# Side-chain swaps in a minibinder against a YopX domain protein

The starting design was a helical minibinder of 68 residues, set against a YopX protein domain-containing protein from Phragmitibacter flavus. All structures here were modelled, and all binding outcomes were predicted from those models rather than measured.

Target: MQRSKQTFIPKMTSFSPKSTKYLQVGHFWMIPIDDRRCACGVVLALVKNGDGKLDSRSFLAGLVDWTGRTVPDEDSIQGRRIVVERFTHIKTIQMSGGEVIGKVEPWWDRSSEISKDDSIPSAGYNVLTILAKKLAST

Starting design: SAFDILNQYTEEEILNMTPKQNKKFIKKIIKILKKEGLEYDEEELFQKAMGNKEELREYLEELYKKNQ

Structure prediction before any mutation:
């Protein structure tokens, strides 16, 4: 049974991911910098482990070249440069803004699923927040 | 002690370690922690050792305090 046609553009409901199985490329989250400002993280790719299955805890995150006084949204961040790329843990989201709050159409040219390689540094729980603070200081 | 390993690297060096460099770094720390009989959470250690020198220092301080 089909519902009535919607007259509005669908919006994503925010959620707190427990693992990377709930992530999609283009999902983004807020990274608090201080009392007044935030930055934005984005899922660039999902990570395959050695057996070819998606890693349930690690993903490739990007830091968007954006800081603002409000929660980021699609219009604010779409198309901006990705200034940092890091393999990181799902807790990076949980321990910064806490929730995926939206999704962009990827404007970067990258496979949606990748294997880790040694050309991209890793980032523990709080490293993207450190890098976001550095971004905001320029 | 594990602080001897930590202090061989600058904050910037730790922040920018590649995965291979991180693995080597963490292995050195684990070797010392095991030799000294200190208990640690493997996942917590890995995450705190990935890119944040001060966070790792604080974690090591906690481990050494618990085992006094």
């Amino acid at each position: 049974m089909q519902r009535s046609k919607q007259t509005f553009i669908p919006k994503m409901t925010s959620f707190s991911p427990k693992s990377t199985k709930y992530l999609q490329v283009g999902h983004f989250w807020m990274i608090p910098i201080d009392d007044r400002r935030c930055a934005c993280g984005v899922v660039l790719a999902l990570v395959k482990n050695g057996d070819g299955k998606l890693d349930s805890r690690s993903f490739l995150a990007g830091l968007v070249d954006w800081t603002g006084r409000t929660v980021p949204d699609e219009d604010s961040i779409q198309g901006r440069r990705i200034v940092v790329e890091r393999f990181t843990h799902i807790k990076t989201i949980q321990m910064s803004g806490g929730e995926v709050i939206g999704k962009v159409e990827p404007w970067w040219d990258r496979s949606s699923e990748i294997s880790k390689d040694d050309s991209i540094p890793s980032a523990g729980y709080n490293v993207l927040t450190i890098l976001a603070k550095k971004l905001a200081s320029t | 002690s594990a602080f001897d390993i930590l202090n061989q690297y600058t904050e910037e060096e730790i922040l920018n370690m590649t995965p291979k460099q991180n693995k080597k770094f963490i292995k050195k720390i684990i070797k010392i922690l095991k030799k000294e009989g200190l208990e640690y959470d493997e996942e917590e250690l890995f995450q705190k050792a990935m890119g944040n020198k001060e966070e790792l220092r604080e974690y090591l301080e906690e481990l050494y305090k618990k085992n006094q």

Binder residues L15 to K20 met target R86, L131 and the loop at D118. Helix 4 of the binder and the residues just beyond it reached target R57, H89, I130 and the stretch from S122 to N126.

Each mutant was made from the best design so far, called the parent, and its swaps were carried forward only if predicted binding improved. Residues belong to the binder unless identified as the target's.

## 1. N16D + K20E

N16 hydrogen-bonded to target R86, while K20 lay against target D118 and made a backbone hydrogen bond to it. Given N16D + K20E, the model expected greatly diminished binding. No reliable pose emerged. A carboxylate at position 20 may have repelled the target aspartate, though neither swap was tested alone.

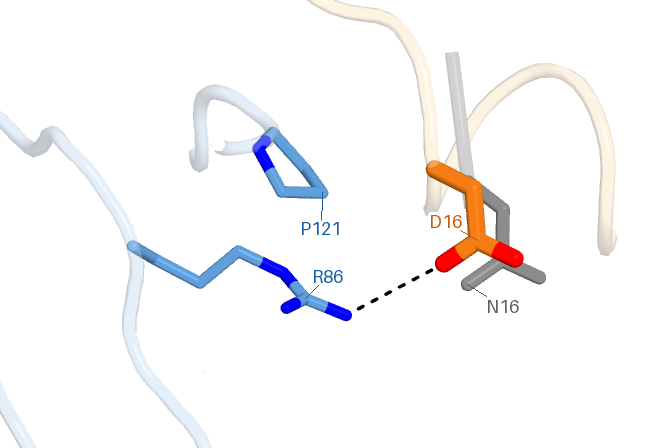
N16D near target R86 and P121, with the old side chain gray, the new one orange and target residues blue. Throughout, dashed lines are the polar contacts of just the one model drawn; the discussion ignores those that don't recur across predictions.

## 2. S1M + N22H + Q47F

S1 had no stable contact, N22 grazed target S122, and Q47 rested against target H89 and Y125. Through S1M + N22H + Q47F, predicted affinity fell. The complex could not be placed with confidence. A rigid phenyl ring may have fitted poorly between the two target rings.

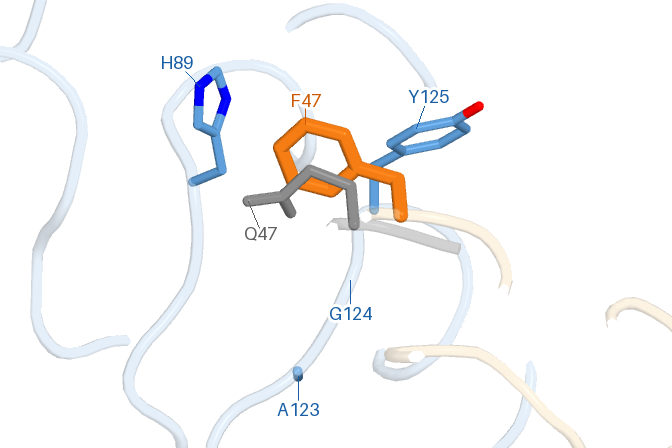
Q47F beside target H89, A123, G124 and Y125.

## 3. T18I + E43I + N52Y

T18 hydrogen-bonded to target D118, E43 formed a salt bridge with target R57 and a hydrogen bond with H89, and N52 touched target I130. With T18I + E43I + N52Y, predicted binding came out much weaker than the parent's. The pose was uncertain. Isoleucine cannot make either polar side-chain interaction, a plausible cost at both ends of the interface.

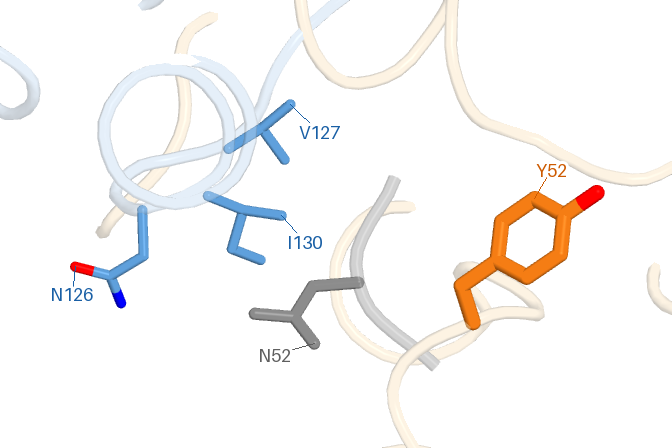
N52Y laid onto the parent's pose, near target N126, V127 and I130.

## 4. L15Y + N22G + N52W

L15, in helix 2, leaned on target L131 and made a backbone hydrogen bond to R86. N22 skimmed target S122, and N52 met target I130. The L15Y + N22G + N52W mutant was predicted to be a far worse binder, and it had no dependable placement. Glycine could have loosened helix 3, or tryptophan could have crowded the target helix.

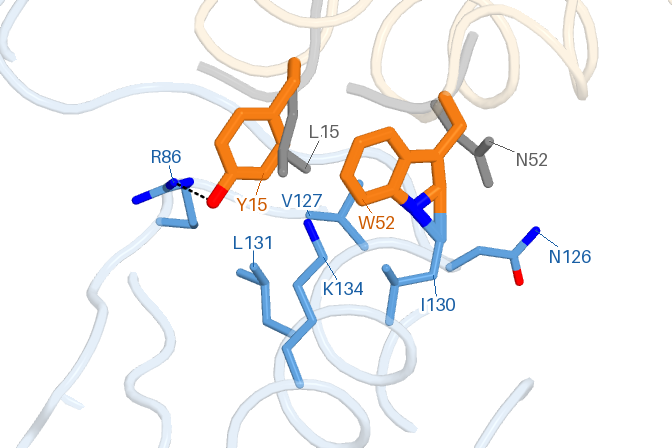
L15Y and N52W near target R86, V127, I130 and L131.

## 5. M17K + M50A + E55V

M17 brushed target P121 and S122. M50 lay against target S122 and paired backbones with G124, and E55 hydrogen-bonded to target N126. Versus the parent, M17K + M50A + E55V was predicted to be the weaker binder. Its orientation was unresolved. Valine removed a hydrogen-bonding group and lysine put charge at a formerly nonpolar position, and either may have mattered.

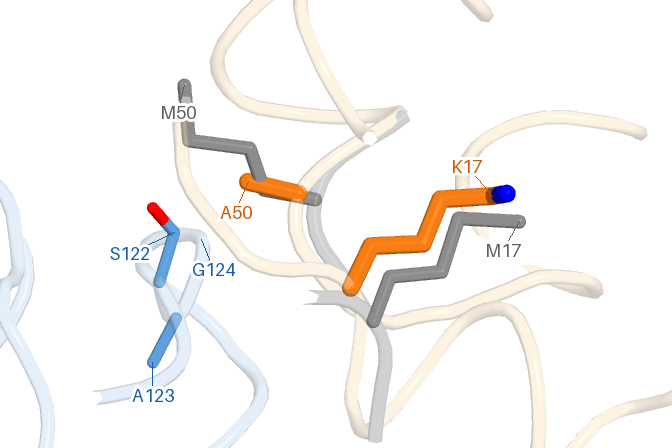
M50A and M17K beside target S122, A123 and G124.

## 6. L15V + E44K

L15 sat against target L131, and E44 only just reached target Y125. The predicted result of L15V + E44K was much poorer binding, with no trustworthy pose. Valine is shorter than leucine and less suited to a helix, while the new lysine may have been unfavorable near target K91.

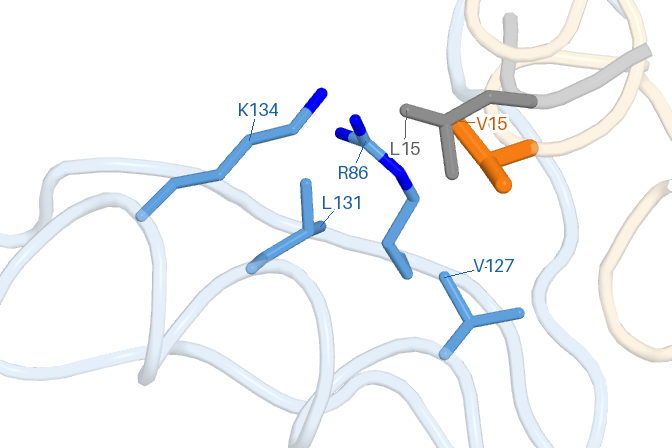
L15V near target R86, V127, L131 and K134.

## 7. M17I + E43Q + Q47S

M17 lay at the edge of target P121 and S122, E43 engaged target R57 and H89, and Q47 contacted target H89 and Y125. Given M17I + E43Q + Q47S, the model expected sharply diminished binding. It found no convincing arrangement. Glutamine lacks the charge for a salt bridge, and serine may have been too small to reach both rings.

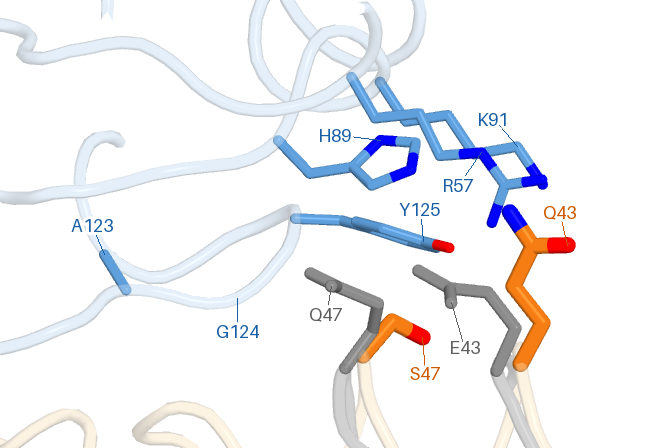
Q47S and E43Q near target R57, H89, K91 and Y125.

## 8. P19H + M50A

P19, in helix 3, rested on target D118, and the loop residue M50 contacted target S122 and G124. Through P19H + M50A, predicted affinity rose, and this mutant became the parent.

H19 lay against target K116 and D118, made backbone hydrogen bonds with D118 and I120, and hydrogen-bonded to S122. A50 kept the backbone bond to target G124. K23 gained a salt bridge with target D118, although E43 lost its bond to target H89. Unlike proline, histidine has a backbone NH and a polar ring, which probably suited this polar loop, but the two swaps share the credit.

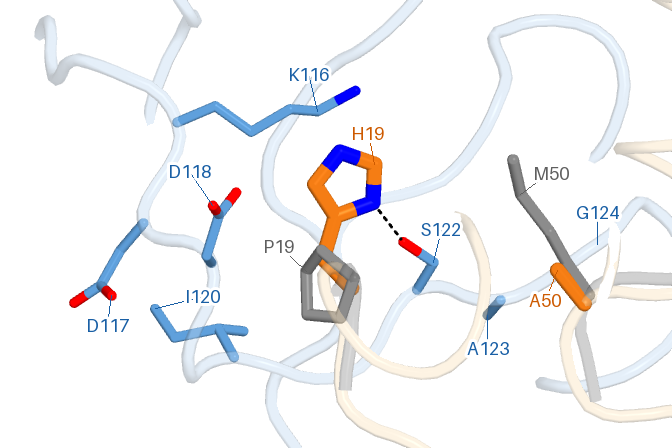
P19H and M50A beside target K116, D118, I120, S122 and G124.

## 9. K23R + A50L

K23 formed the salt bridge with target D118, and A50 bonded to the backbone of target G124. With K23R + A50L, predicted binding came out weaker than the parent's. L50 added contacts with target S122, A123 and G124, but R23 held no stable contact and H19 lost its backbone bond to target D118. The extra packing apparently did not offset a looser hold on the loop.

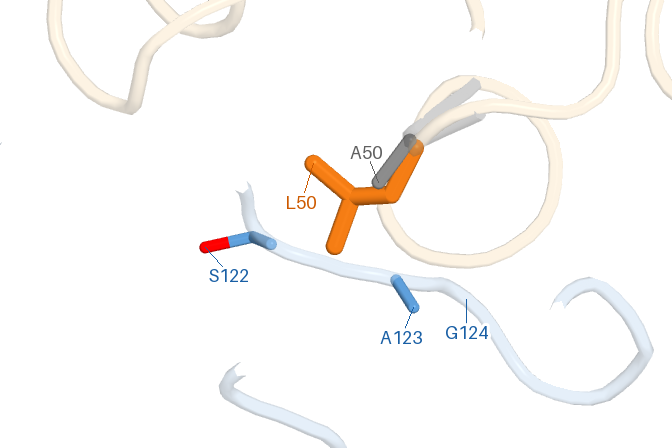
A50L beside target S122, A123 and G124.

## 10. L15F + H19P + A50M

L15 touched target R86, L131 and K134, H19 held the target loop around D118, and A50 paired with target G124. The L15F + H19P + A50M mutant was predicted to bind about as well as the parent, which was retained.

F15 lay against target R86 and L131, P19 against target F87 and K116, and M50 against target S122 and A123. The bonds from position 19 and the K23 salt bridge disappeared. New hydrogen bonds, from M17 to target S122 and from E44 and Q47 to target Y125, may have compensated.

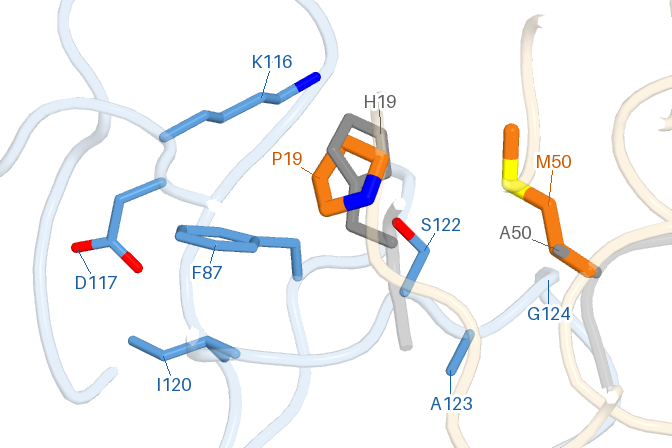
H19P and A50M near target F87, K116, I120, S122 and G124.

## 11. H19P + A50M + E58K

H19 bonded to target D118, I120 and S122, A50 bonded to target G124, and E58 had no lasting contact. Versus the parent, H19P + A50M + E58K was predicted to be the weaker binder. P19 merely skimmed the target loop, M50 regained target S122, and K58 stayed free. The lost loop bonds probably mattered, and the comparison with the previous mutant suggested that F15 had helped or K58 had hurt.

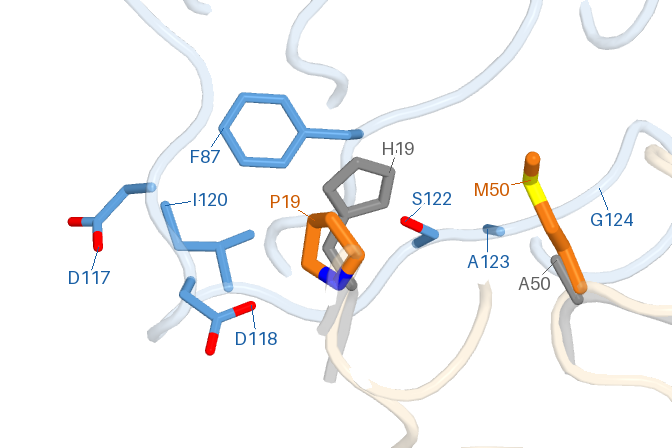
H19P and A50M near target F87, D118, I120, S122 and G124.

## 12. T18I + A50S

T18 rested against target S119, and A50 paired with the backbone of target G124. The predicted result of T18I + A50S was much poorer binding. No pose was well supported. Threonine just before a helix often caps it, so isoleucine may have unsettled helix 3, though the serine could also have contributed.

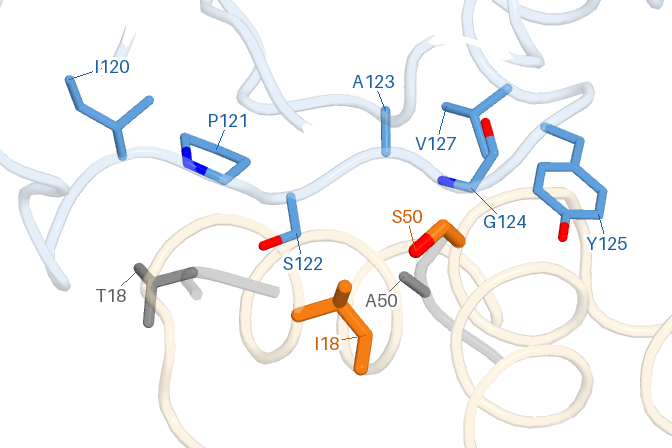
T18I and A50S laid onto the parent's pose, near target I120, P121, S122 and G124.

## 13. L15Y + M17A + E55Q

L15 contacted target R86, L131 and K134, M17 grazed target P121 and S122, and E55 bonded to target N126. Given L15Y + M17A + E55Q, the model expected greatly diminished binding and gave no credible pose. Phenylalanine had been accommodated at position 15, so any penalty from tyrosine may have come from its hydroxyl. Shortening M17 could also have destabilized the binder.

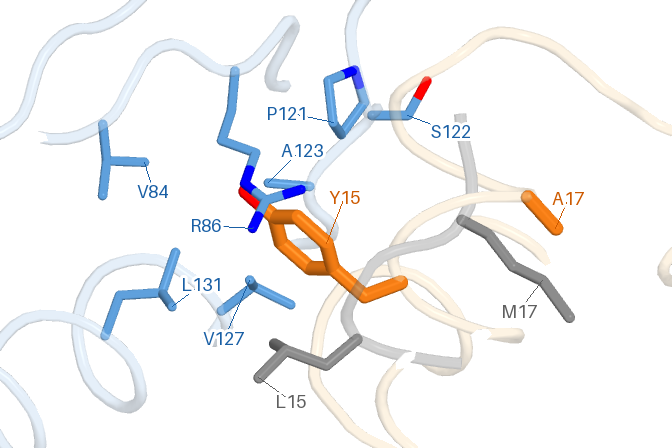
L15Y and M17A laid onto the parent's pose, near target R86, P121, S122 and L131.

## 14. Q47N + K48Y + E55D

Q47 lay against target H89 and Y125, K48 had no stable partner, and E55 hydrogen-bonded to target N126. Through Q47N + K48Y + E55D, predicted affinity rose, making this the new parent.

N47 kept both ring contacts and added a backbone hydrogen bond with target Y125. Y48 settled against target M95 and Y125, and D55 both bonded to and rested on target N126. E43 recovered its bond to target H89, while E44 gained a salt bridge with target K91 and a hydrogen bond with Y125. The shorter polar residues may have allowed a closer approach as the tyrosine covered a nonpolar patch, but no swap was isolated.

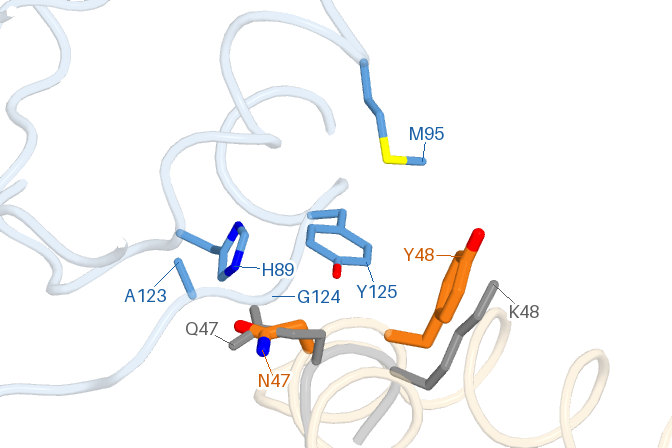
Q47N and K48Y against target H89, M95 and Y125.

## 15. N16E + E58Q + K65R

N16 now made only glancing contact with target R86, and neither E58 nor K65 engaged the target. With N16E + E58Q + K65R, predicted binding came out stronger, and all three swaps were kept. E16 formed a salt bridge with target R86, while Q58 and R65 remained uninvolved. That bridge was the likeliest cause. The earlier aspartate at this position had been shorter and accompanied by K20E, so the results need not conflict.

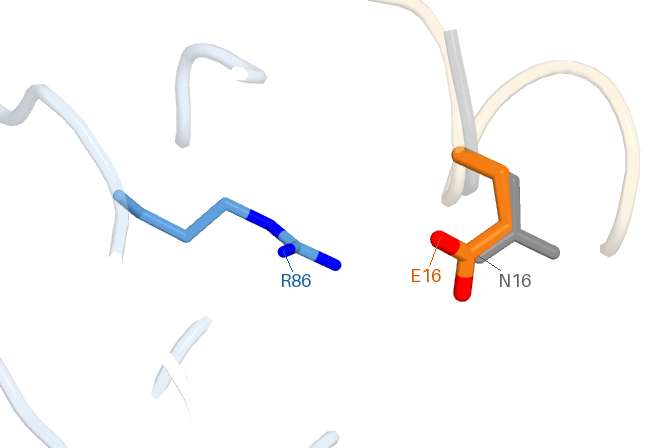
N16E beside target R86.

## 16. E12I + M17I + F46Y

E12 formed a salt bridge with target K134, while M17 and F46 both brushed target S122. The E12I + M17I + F46Y mutant was predicted to be a far worse binder than the parent. Its placement was unreliable. Isoleucine at position 12 could not pair with the lysine, and the other swaps may have disturbed the binder's own packing.

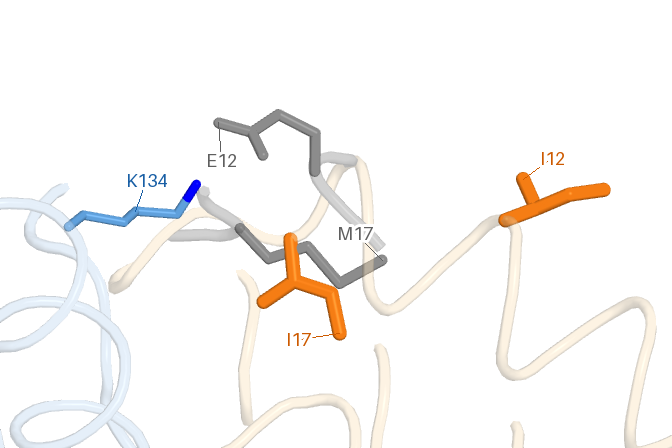
M17I and E12I laid onto the parent's pose, with target K134.

## 17. L38V + K53A

Neither L38, in a loop, nor K53, in helix 5, held a target contact. Versus the parent, L38V + K53A was predicted to be the weaker binder. The new residues made no stable contacts either, so the interface did not explain the decline.

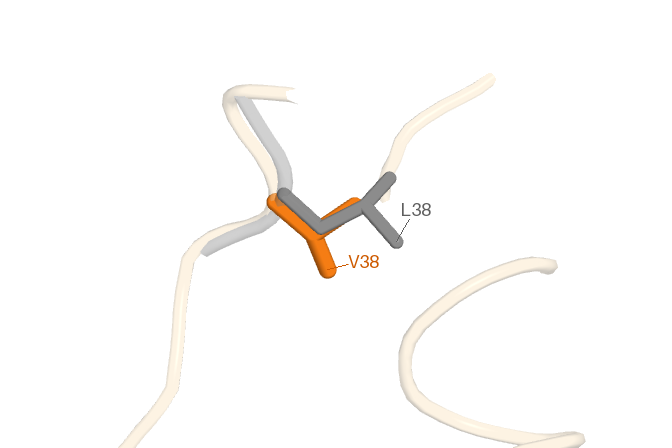
L38V, with no target residue close enough to be drawn.

## 18. Q8K + K27D

Q8, in helix 1, and K27, in helix 3, had no regular target partners. The predicted result of Q8K + K27D was essentially unaffected binding, and the parent stood. Neither new residue engaged the target. H19 lost contacts with target D118 and S122, evidently at little cost.

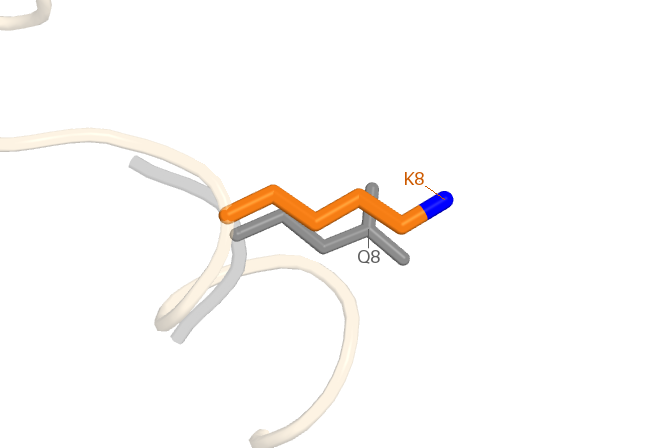
Q8K, with no target residue close enough to be drawn.

## 19. M17F + H19I + A50M

M17 skimmed target P121 and S122, H19 contacted target K116, D118, I120 and S122, and A50 paired with target G124. Given M17F + H19I + A50M, the model expected severely diminished binding, and the pose was indeterminate. Methionine at position 50 had been compatible with a defined pose before, which pointed to the bulky F17 or the branched, nonpolar I19.

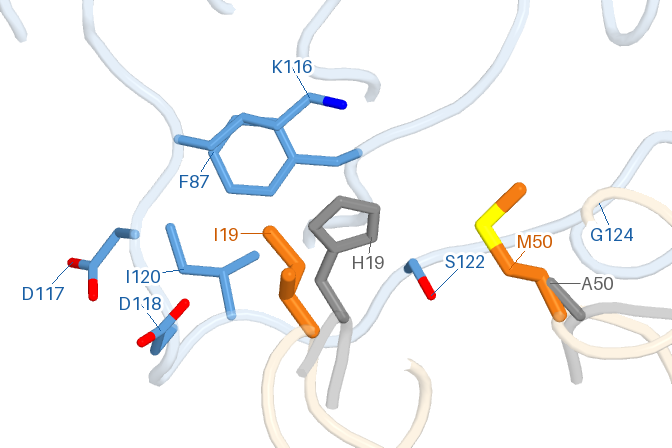
H19I and A50M near target K116, D118, I120, S122 and G124.

## The resulting design

The best design was mutant 15, which carried N16E + P19H + Q47N + K48Y + M50A + E55D + E58Q + K65R. It was predicted to bind far better than the start, with a confidently modelled interface.

Final design: SAFDILNQYTEEEILEMTHKQNKKFIKKIIKILKKEGLEYDEEELFNYAAGNKEDLRQYLEELYRKNQ

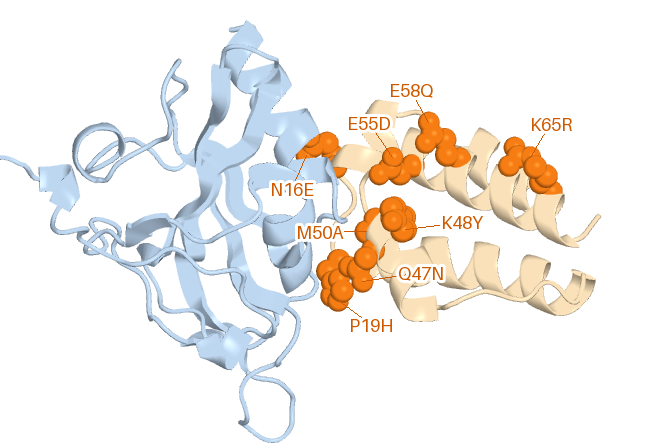
The final complex, with the target pale blue, the binder pale orange and the side chains that differ from the start as orange spheres.

## What the target asks of a binder

The predictions favored acidic residues facing the target's basic ones: E12 at K134, E16 at R86, E43 at R57 and E44 at K91. At the target loop around D118, they favored a polar T18, a histidine at 19 able to bond through its backbone, and lysines at 20 and 23.

Around target Y125, the preferred set was a compact amide at 47, an aromatic ring at 48 reaching target M95, a small residue at 50 pairing backbones with target G124, and aspartate at 55 for target N126. Leucine at 15 suited the nonpolar patch at target I130 and L131, with phenylalanine apparently tolerated.

The predictions disfavored mutants that removed the acids at 12, 43, 44 or 55, put an acid at 20 or isoleucine at 18, placed tyrosine or valine at 15 or large rings at 52, or replaced M17. Because swaps always came in groups, these preferences remain inferences about individual positions.